Edits to a nanobody against a COQ10 START domain protein

The target is the coenzyme Q-binding protein COQ10 START domain-containing protein of Amnimonas aquatica.

Target sequence: MPRMLLLACLAALPAAWMPAAWSSDWALRKQDSERDIRVYQRDRDDSAYDDLYAVTHMPGSVAQVEAVLADVPAMPEWASRVTHARVLKRQSSEAWIYMQYKLPYPFRARDAVVRLRRSQDDGAVTIRSQSVSGWIAAQPERLRMTNMQTTWKLSPAGGNQVRVELWGSGEPGGLKIAAGKVR

Starting nanobody, numbered sequentially along the chain: QVQLVESGGGSVQPGESLRLSCQASGRLSKLQMLAWYRQAPGKQRELVARIIDDGSTYYGDSAWGRFTISRDNTRNTVYLQMTSLNVEDTAVYYCNGIRFNIFLPDLFYEYWGRGTQVTVSS

Predicted complex (target, then binder):
Amino acid sequence: MPRMLLLACLAALPAAWMPAAWSSDWALRKQDSERDIRVYQRDRDDSAYDDLYAVTHMPGSVAQVEAVLADVPAMPEWASRVTHARVLKRQSSEAWIYMQYKLPYPFRARDAVVRLRRSQDDGAVTIRSQSVSGWIAAQPERLRMTNMQTTWKLSPAGGNQVRVELWGSGEPGGLKIAAGKVR
Amino acid sequence: QVQLVESGGGSVQPGESLRLSCQASGRLSKLQMLAWYRQAPGKQRELVARIIDDGSTYYGDSAWGRFTISRDNTRNTVYLQMTSLNVEDTAVYYCNGIRFNIFLPDLFYEYWGRGTQVTVSS
């Protein structure tokens, strides 16, 4: 089922040791040949946090895979660090989503409001998300993320397969002893 | 690849102080969690102190009130200041670092130093 494949891709990746490359280019971080999953990491000079690129192929149509992503309240079922997700507003090709995230102990939990923008070209669907301010009041138990962005791309890959790509970048907040000194 | 190298261990008498240092080969600021662990002969490795990227610190029961973890990202070094040492503090002390990606934090790099011996003899 497409939901179970997405679960394996993002939420249930086994912990595996891989060498890290510290470069400005994308470096392979993890590969699972049985599920055709590759995860890359890119160092950023201006942040303690790296960019992410992940790619996999799964059976089904672009529409079927998109339907899994569009089922926002079900996101915690396949994205294990997402503890809550709900739609605040939908309008045309855009949506605003409230999401809550947990991080490994002892990091504080996070939340975000993200604006999603959907586009389509030549059978491929792109969903860009960017955190925004102003929709939900900040809560004391969570750190509000205001500088996070992702891009999902779903493209036909032949043979009843969908190529699923994810790019992620941003700052999760809760930073930094004397930010100018850490750089 | 990040390498962590501890130094500053040695032999001291009860009541004395030591400062351990851990030098990183890469940028220390890329590690979201840094820690000192220790292992006495025949014992399990135990947490001594931890510091995360916002500067918050956490201490194991044996270290609380006596030891202080700190980091200096410009020198790529994490420190453990130990005071009021006693014989039970005799152990190999290990530097530990964790780097994770915020989008997949369960898939992380973990780095360990080779350790430095601290001996407190009465």

All structures and effects described here are computed predictions, not measurements.

1. The first step makes Y109D in CDR3 of the starting design, the initial reference. Binder Tyr109 lies against target Arg29 and hydrogen-bonds to it. Here the edit raises predicted binding, and the variant becomes the reference. Asp109 forms a salt bridge with Arg29, suggesting that a negative charge suits this arginine better than an aromatic ring does.

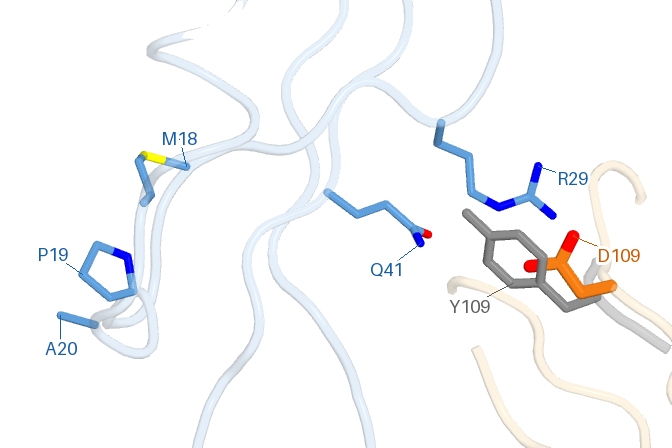
Y109D beside target Ala20, Arg29 and Gln41, with the old side chain gray, the new one orange and target residues blue. Here and below, any dashes link polar atoms that lie close in one sampled model; the text follows the consensus of the predictions, so the two can differ.

2. This step combines M33A, D54T, G55T and F100I. Binder Met33 touches target Phe107, and Phe100 touches target Tyr49, Pro104 and Phe107. In CDR2, Asp54 grazes target Leu175 and Gly55 has no stable contact. The variant shows better predicted binding, and all four edits are kept. In a shifted pose, Ala33 and Ile100 still meet Phe107, and binder Arg50 gains a hydrogen bond to target Tyr105. Smaller nonpolar side chains may let this target loop settle more comfortably, though no single edit can be credited.

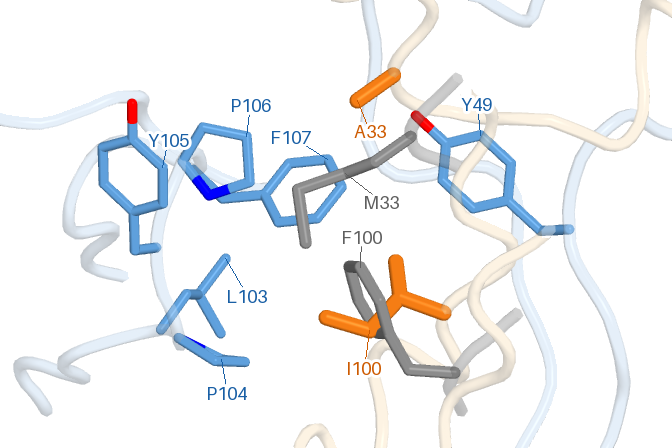
F100I and M33A with target Tyr49, Pro104, Pro106 and Phe107.

3. The edits are L34I, Y58N, D106E and F108I. Binder Asp106 pairs with target Arg81, Tyr58 and Phe108 only brush target Arg108 and Arg29 respectively, and Leu34 has no lasting contact. In the model, the variant looks like a better binder than the reference and replaces it. Glu106 keeps the salt bridge, hydrogen-bonds to target Ser80 and touches target Ala11, while the other new residues make little or no contact. Glutamate's longer reach is a plausible cause, but it is not tested alone.

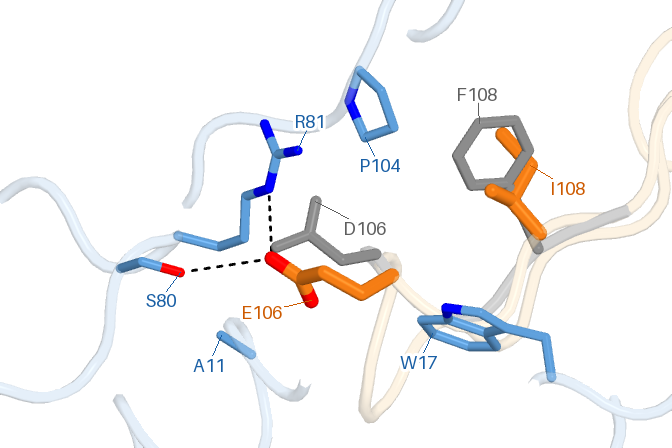
D106E and F108I with target Ala11, Ser80, Arg81 and Pro104.

4. This step makes K30N, I52F, R99I and D109S. Binder Lys30 and Arg99 both form salt bridges with target Asp43 and Asp50, Ile52 rests on target Pro106 and Phe107, and Asp109 pairs with target Arg29. The binder's predicted hold becomes far looser, so the reference stands. Phe52 keeps the same partners, but the pose moves and the other edited positions lose their salt bridges. Removing so much charge pairing probably explains the drop.

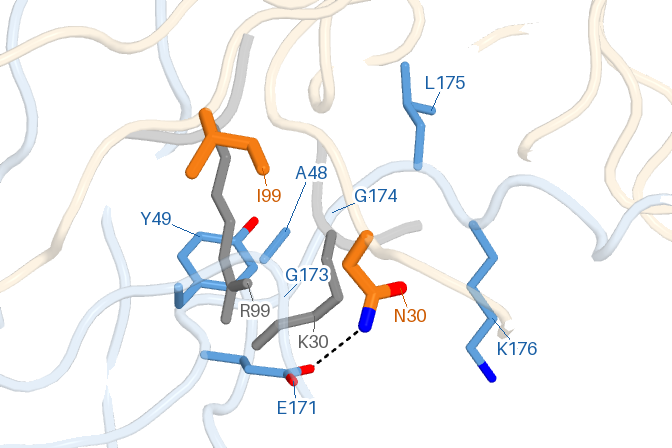
K30N and R99I near target Ala48, Tyr49, Gly173 and Gly174, with the old binder laid onto the new pose.

5. The edits are D53N, R99T, I102P and L104M. Binder Asp53 pairs with target Arg110, and Arg99 with target Asp43 and Asp50. In CDR3, Ile102 contacts target Tyr49, Leu103, Arg110 and Pro172, and Leu104 contacts target Leu10, Val39 and Leu52. According to the structural model, the set greatly decreases binding, and it is discarded. The pose shifts, positions 53 and 99 lose their salt bridges, and Pro102 and Met104 retain only part of the packing. Both kinds of loss may contribute.

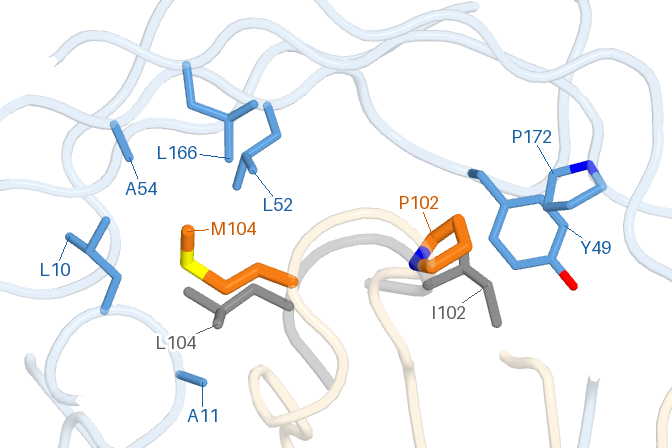
I102P and L104M with target Leu10, Tyr49, Leu52 and Pro172.

6. T55E changes a CDR2 threonine that only skims target Val182. The edit appears to have essentially no effect on predicted binding and is not kept. Glu55 lies against target Arg108 and hydrogen-bonds to its backbone, while binder Lys30 loses a hydrogen bond to the backbone of target Tyr49. The gains and losses may cancel, or each may be worth little.

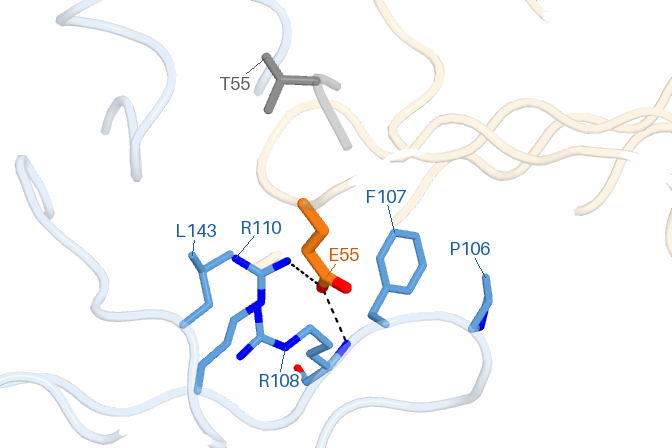
T55E near target Arg108 and Arg110, with the old binder laid onto the new pose.

7. R50K replaces a CDR2 arginine that hydrogen-bonds to target Tyr105 and lies against both it and Pro106. Here the edit lowers predicted binding, and Arg50 stays. Lys50 hardly reaches either target residue. Since the charge is unchanged, arginine's length and flat, hydrogen-bonding guanidinium group are probably what matter.

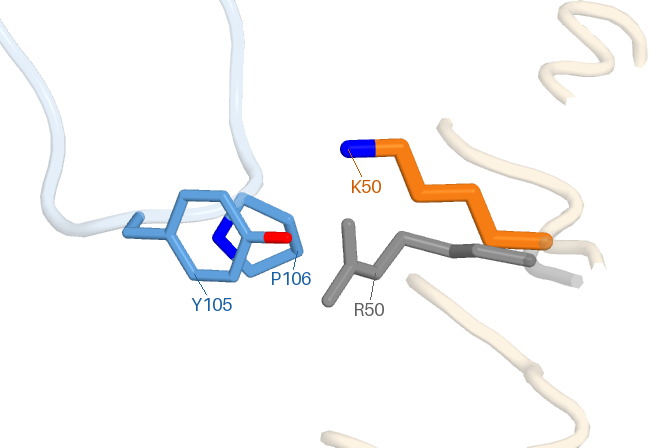
R50K with target Tyr105 and Pro106.

8. This step combines R27E, T54Q, I102V and Y111I. Binder Arg27 pairs with target Asp43 and bonds to the Asp45 backbone. Thr54 touches target Leu175 and Ile177, Ile102 sits among target Tyr49, Leu103, Arg110 and Pro172, and Tyr111 grazes target Ala20. The variant shows much poorer predicted binding and is dropped. Glu27 and Ile111 have no stable contact, Gln54 loses Ile177, and Val102 loses Leu103 and Arg110. Charge reversal beside an acidic loop and thinner packing are both likely costs.

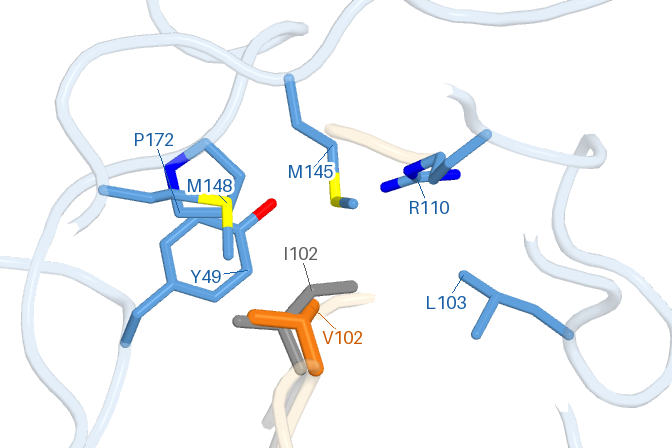
I102V with target Tyr49, Leu103, Arg110 and Pro172.

9. N101R, I102L, L104Y and P105F all fall in CDR3. Asn101 hydrogen-bonds to target Gln41 and the Asp51 backbone, Ile102 and Leu104 pack around target Tyr49 and Val39 respectively, and Pro105 meets target Arg81 and Pro104. The modelled variant looks like a far worse binder than the reference, which is retained. The loop changes partners in a shifted pose: Arg101 pairs with target Asp50 but sits near the like charge of target Arg29. Binder Lys30 loses its bridge to Asp50, and Arg27 its bridge to target Asp43. The new contacts apparently fail to repay those displaced.

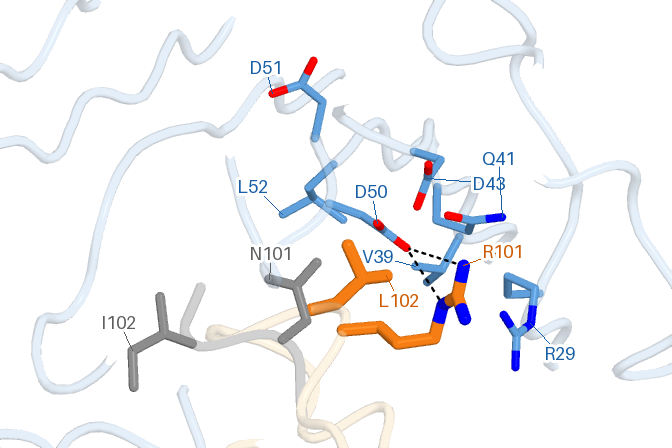
I102L and N101R near target Arg29, Gln41, Asp50 and Leu52, with the old binder laid onto the new pose.

10. The edits are Q32Y, T54D, E106D and D109E. Binder Gln32 bonds to the backbone of target Ala48 and touches target Phe107, while Thr54 rests on target Leu175 and Ile177. Glu106 and Asp109 pair with target Arg81 and Arg29 respectively. The computed hold on the target is far looser, and nothing is kept. Both salt bridges survive a shift in pose, but Tyr32 loses the Ala48 bond, Asp106 loses target Ser80 and Ala11, and Glu109 loses a bond to the backbone of target Ala20. Preserving these charge pairs seems insufficient, although the edits' effects cannot be separated.

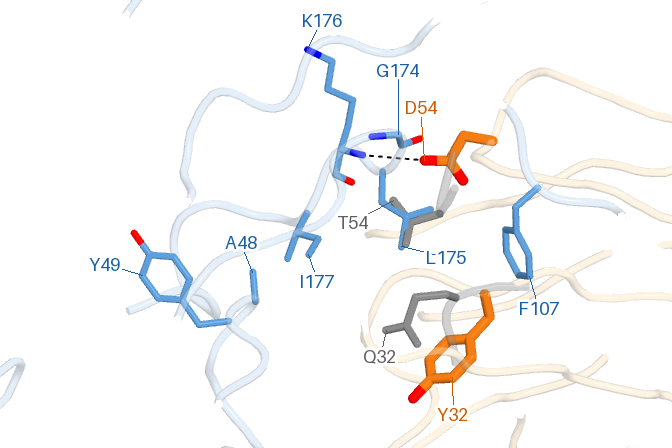
Q32Y and T54D with target Ala48, Phe107, Leu175 and Lys176.

11. L31R alters a CDR1 leucine in faint contact with target Trp22. According to the structural model, the edit sharply decreases binding, so Leu31 remains. Arg31 forms salt bridges with target Asp43 and Asp50, but the pose moves and binder Arg27 and Lys30 both lose Asp43. The added arginine probably competes for an acidic site that its neighbours already serve.

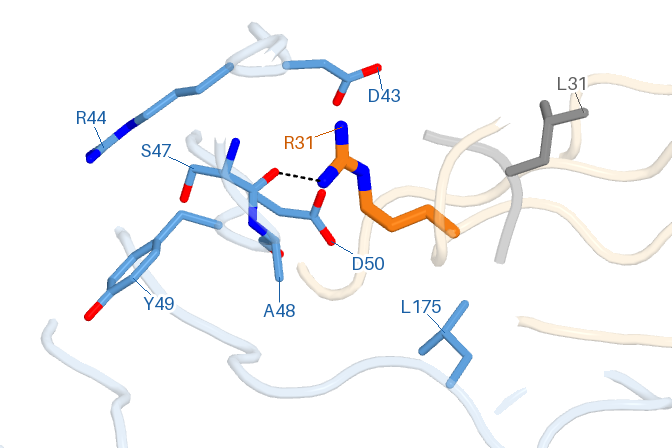
L31R with target Asp43, Ala48 and Asp50.

12. R99N replaces the CDR3 arginine that bridges to target Asp43 and Asp50, lies on target Ala20 and Trp22, and bonds to the intervening Ala21 backbone. The edit appears to impair predicted binding and is rejected. Asn99 makes no lasting contact, and binder Asn101 loses its hydrogen bonds to target Gln41 and Asp51. A short, neutral side chain presumably supplies neither the reach nor the charge this site favors.

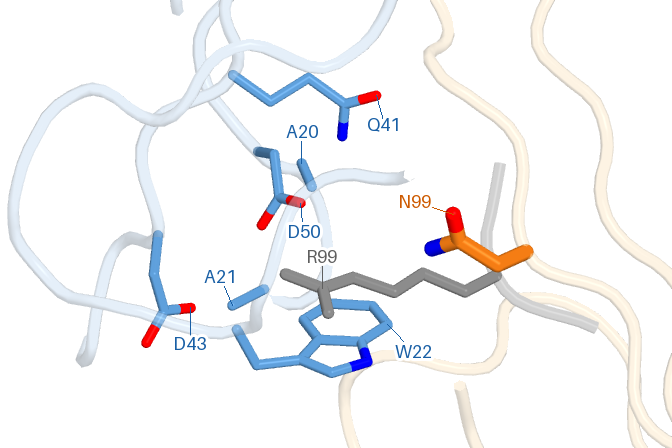
R99N with target Ala20, Trp22, Asp43 and Asp50.

13. L107R changes a CDR3 leucine that rests against target Arg29. Here the edit lowers predicted binding steeply, and the reference is unchanged. Arg107 lies on target Trp17 instead, and binder Asn101 and Ile102 lose contact with target Leu52 and Arg110 respectively. Repulsion from Arg29 may redirect the side chain and disturb the loop.

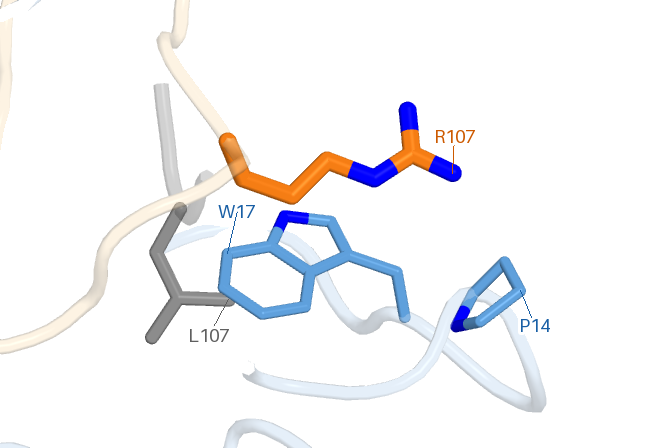
L107R near target Pro14 and Trp17, with the old binder laid onto the new pose.

14. K30Y replaces the CDR1 lysine that pairs with target Asp43 and Asp50 and hydrogen-bonds to the target backbone at Arg44, Ser47 and Tyr49. The variant shows far poorer predicted binding and is set aside. Tyr30 only brushes Asp43, and the pose shifts. A bulky, neutral ring probably cannot stand in for an ammonium group surrounded by carboxylates and backbone oxygens.

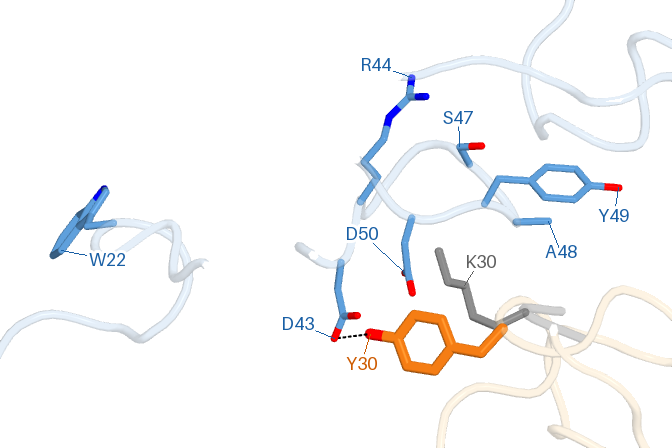
K30Y with target Asp43, Arg44, Ser47, Tyr49 and Asp50.

15. A33G removes the CDR1 methyl group that sits against target Phe107. In the prediction, the variant looks like a worse binder than the reference, so Ala33 stays. Gly33 scarcely meets the ring, and no other contact changes. The lost packing, perhaps together with glycine's flexibility, is the likely cause.

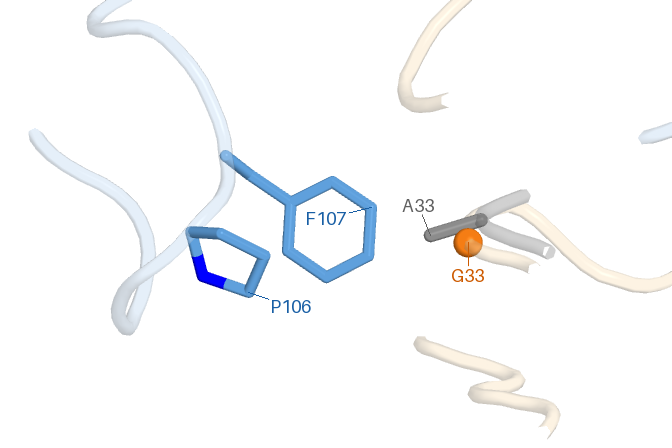
A33G with target Pro106 and Phe107.

16. D53N alters the CDR2 aspartate that pairs with target Arg110 and touches target Leu143. The predicted hold on the target is looser, and the edit is not adopted. Asn53 has no stable partner, and binder Ile98 and Ile102 lose contact with target Pro106 and Arg110 respectively. Because asparagine is nearly the same size as aspartate, the missing charge is probably responsible.

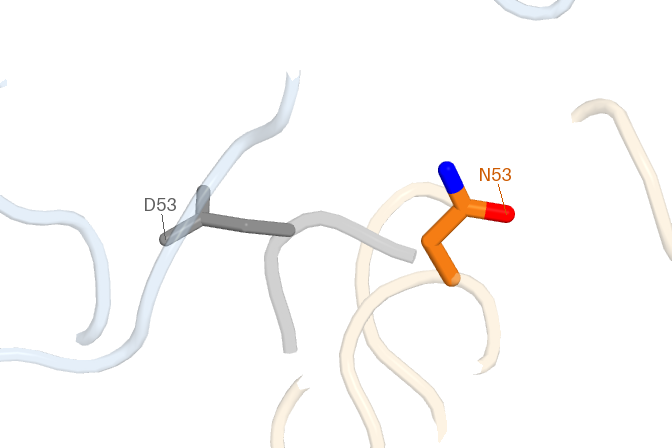
D53N, with the old binder laid onto the new pose and no target residue near enough to draw.

The best design overall is the one from step 3, carrying M33A, L34I, D54T, G55T, Y58N, F100I, D106E, F108I and Y109D. It is predicted to bind far better than the starting nanobody, and its interface is modelled with confidence.

Final sequence: QVQLVESGGGSVQPGESLRLSCQASGRLSKLQAIAWYRQAPGKQRELVARIIDTTSTNYGDSAWGRFTISRDNTRNTVYLQMTSLNVEDTAVYYCNGIRINIFLPELIDEYWGRGTQVTVSS

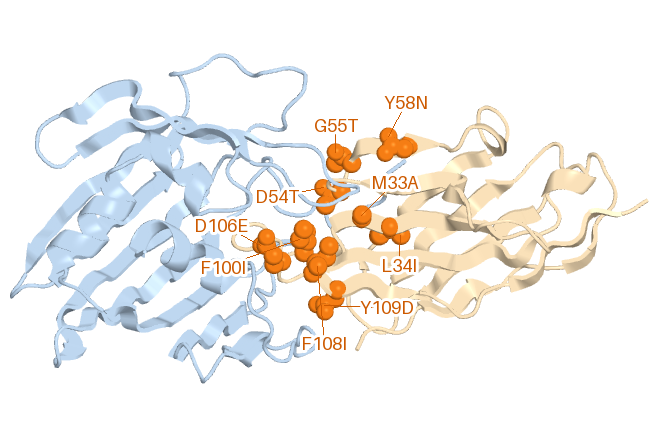
The final complex, with the target pale blue, the binder pale orange and side chains that differ from the start as orange spheres.

The predictions favor a binder with precisely placed charges. Long, positive side chains at binder Lys30 and Arg99, supported by Arg27, serve the target's acidic loop at Asp43 and Asp50. Acidic binder residues meet the target's arginines: Asp53 at Arg110, Asp109 at Arg29 and Glu106 at Arg81. Single edits support the roles of positions 30, 53, 99 and 109, whereas the evidence for 27 and 106 comes from combined edits.

Around the target loop from Pro104 to Phe107, the predictions favor arginine over lysine at binder position 50 and alanine over glycine at 33, with isoleucines at 52, 98 and 100 supplying further nonpolar contact. Binder Ile102, Phe103 and Leu104 cover a largely nonpolar surface, although their separate contributions are untested. The changes to avoid are neutralizing the paired charges, adding a competing arginine at binder position 31, and placing one at 107 beside target Arg29. A new salt bridge is not expected to help when it displaces those already in place.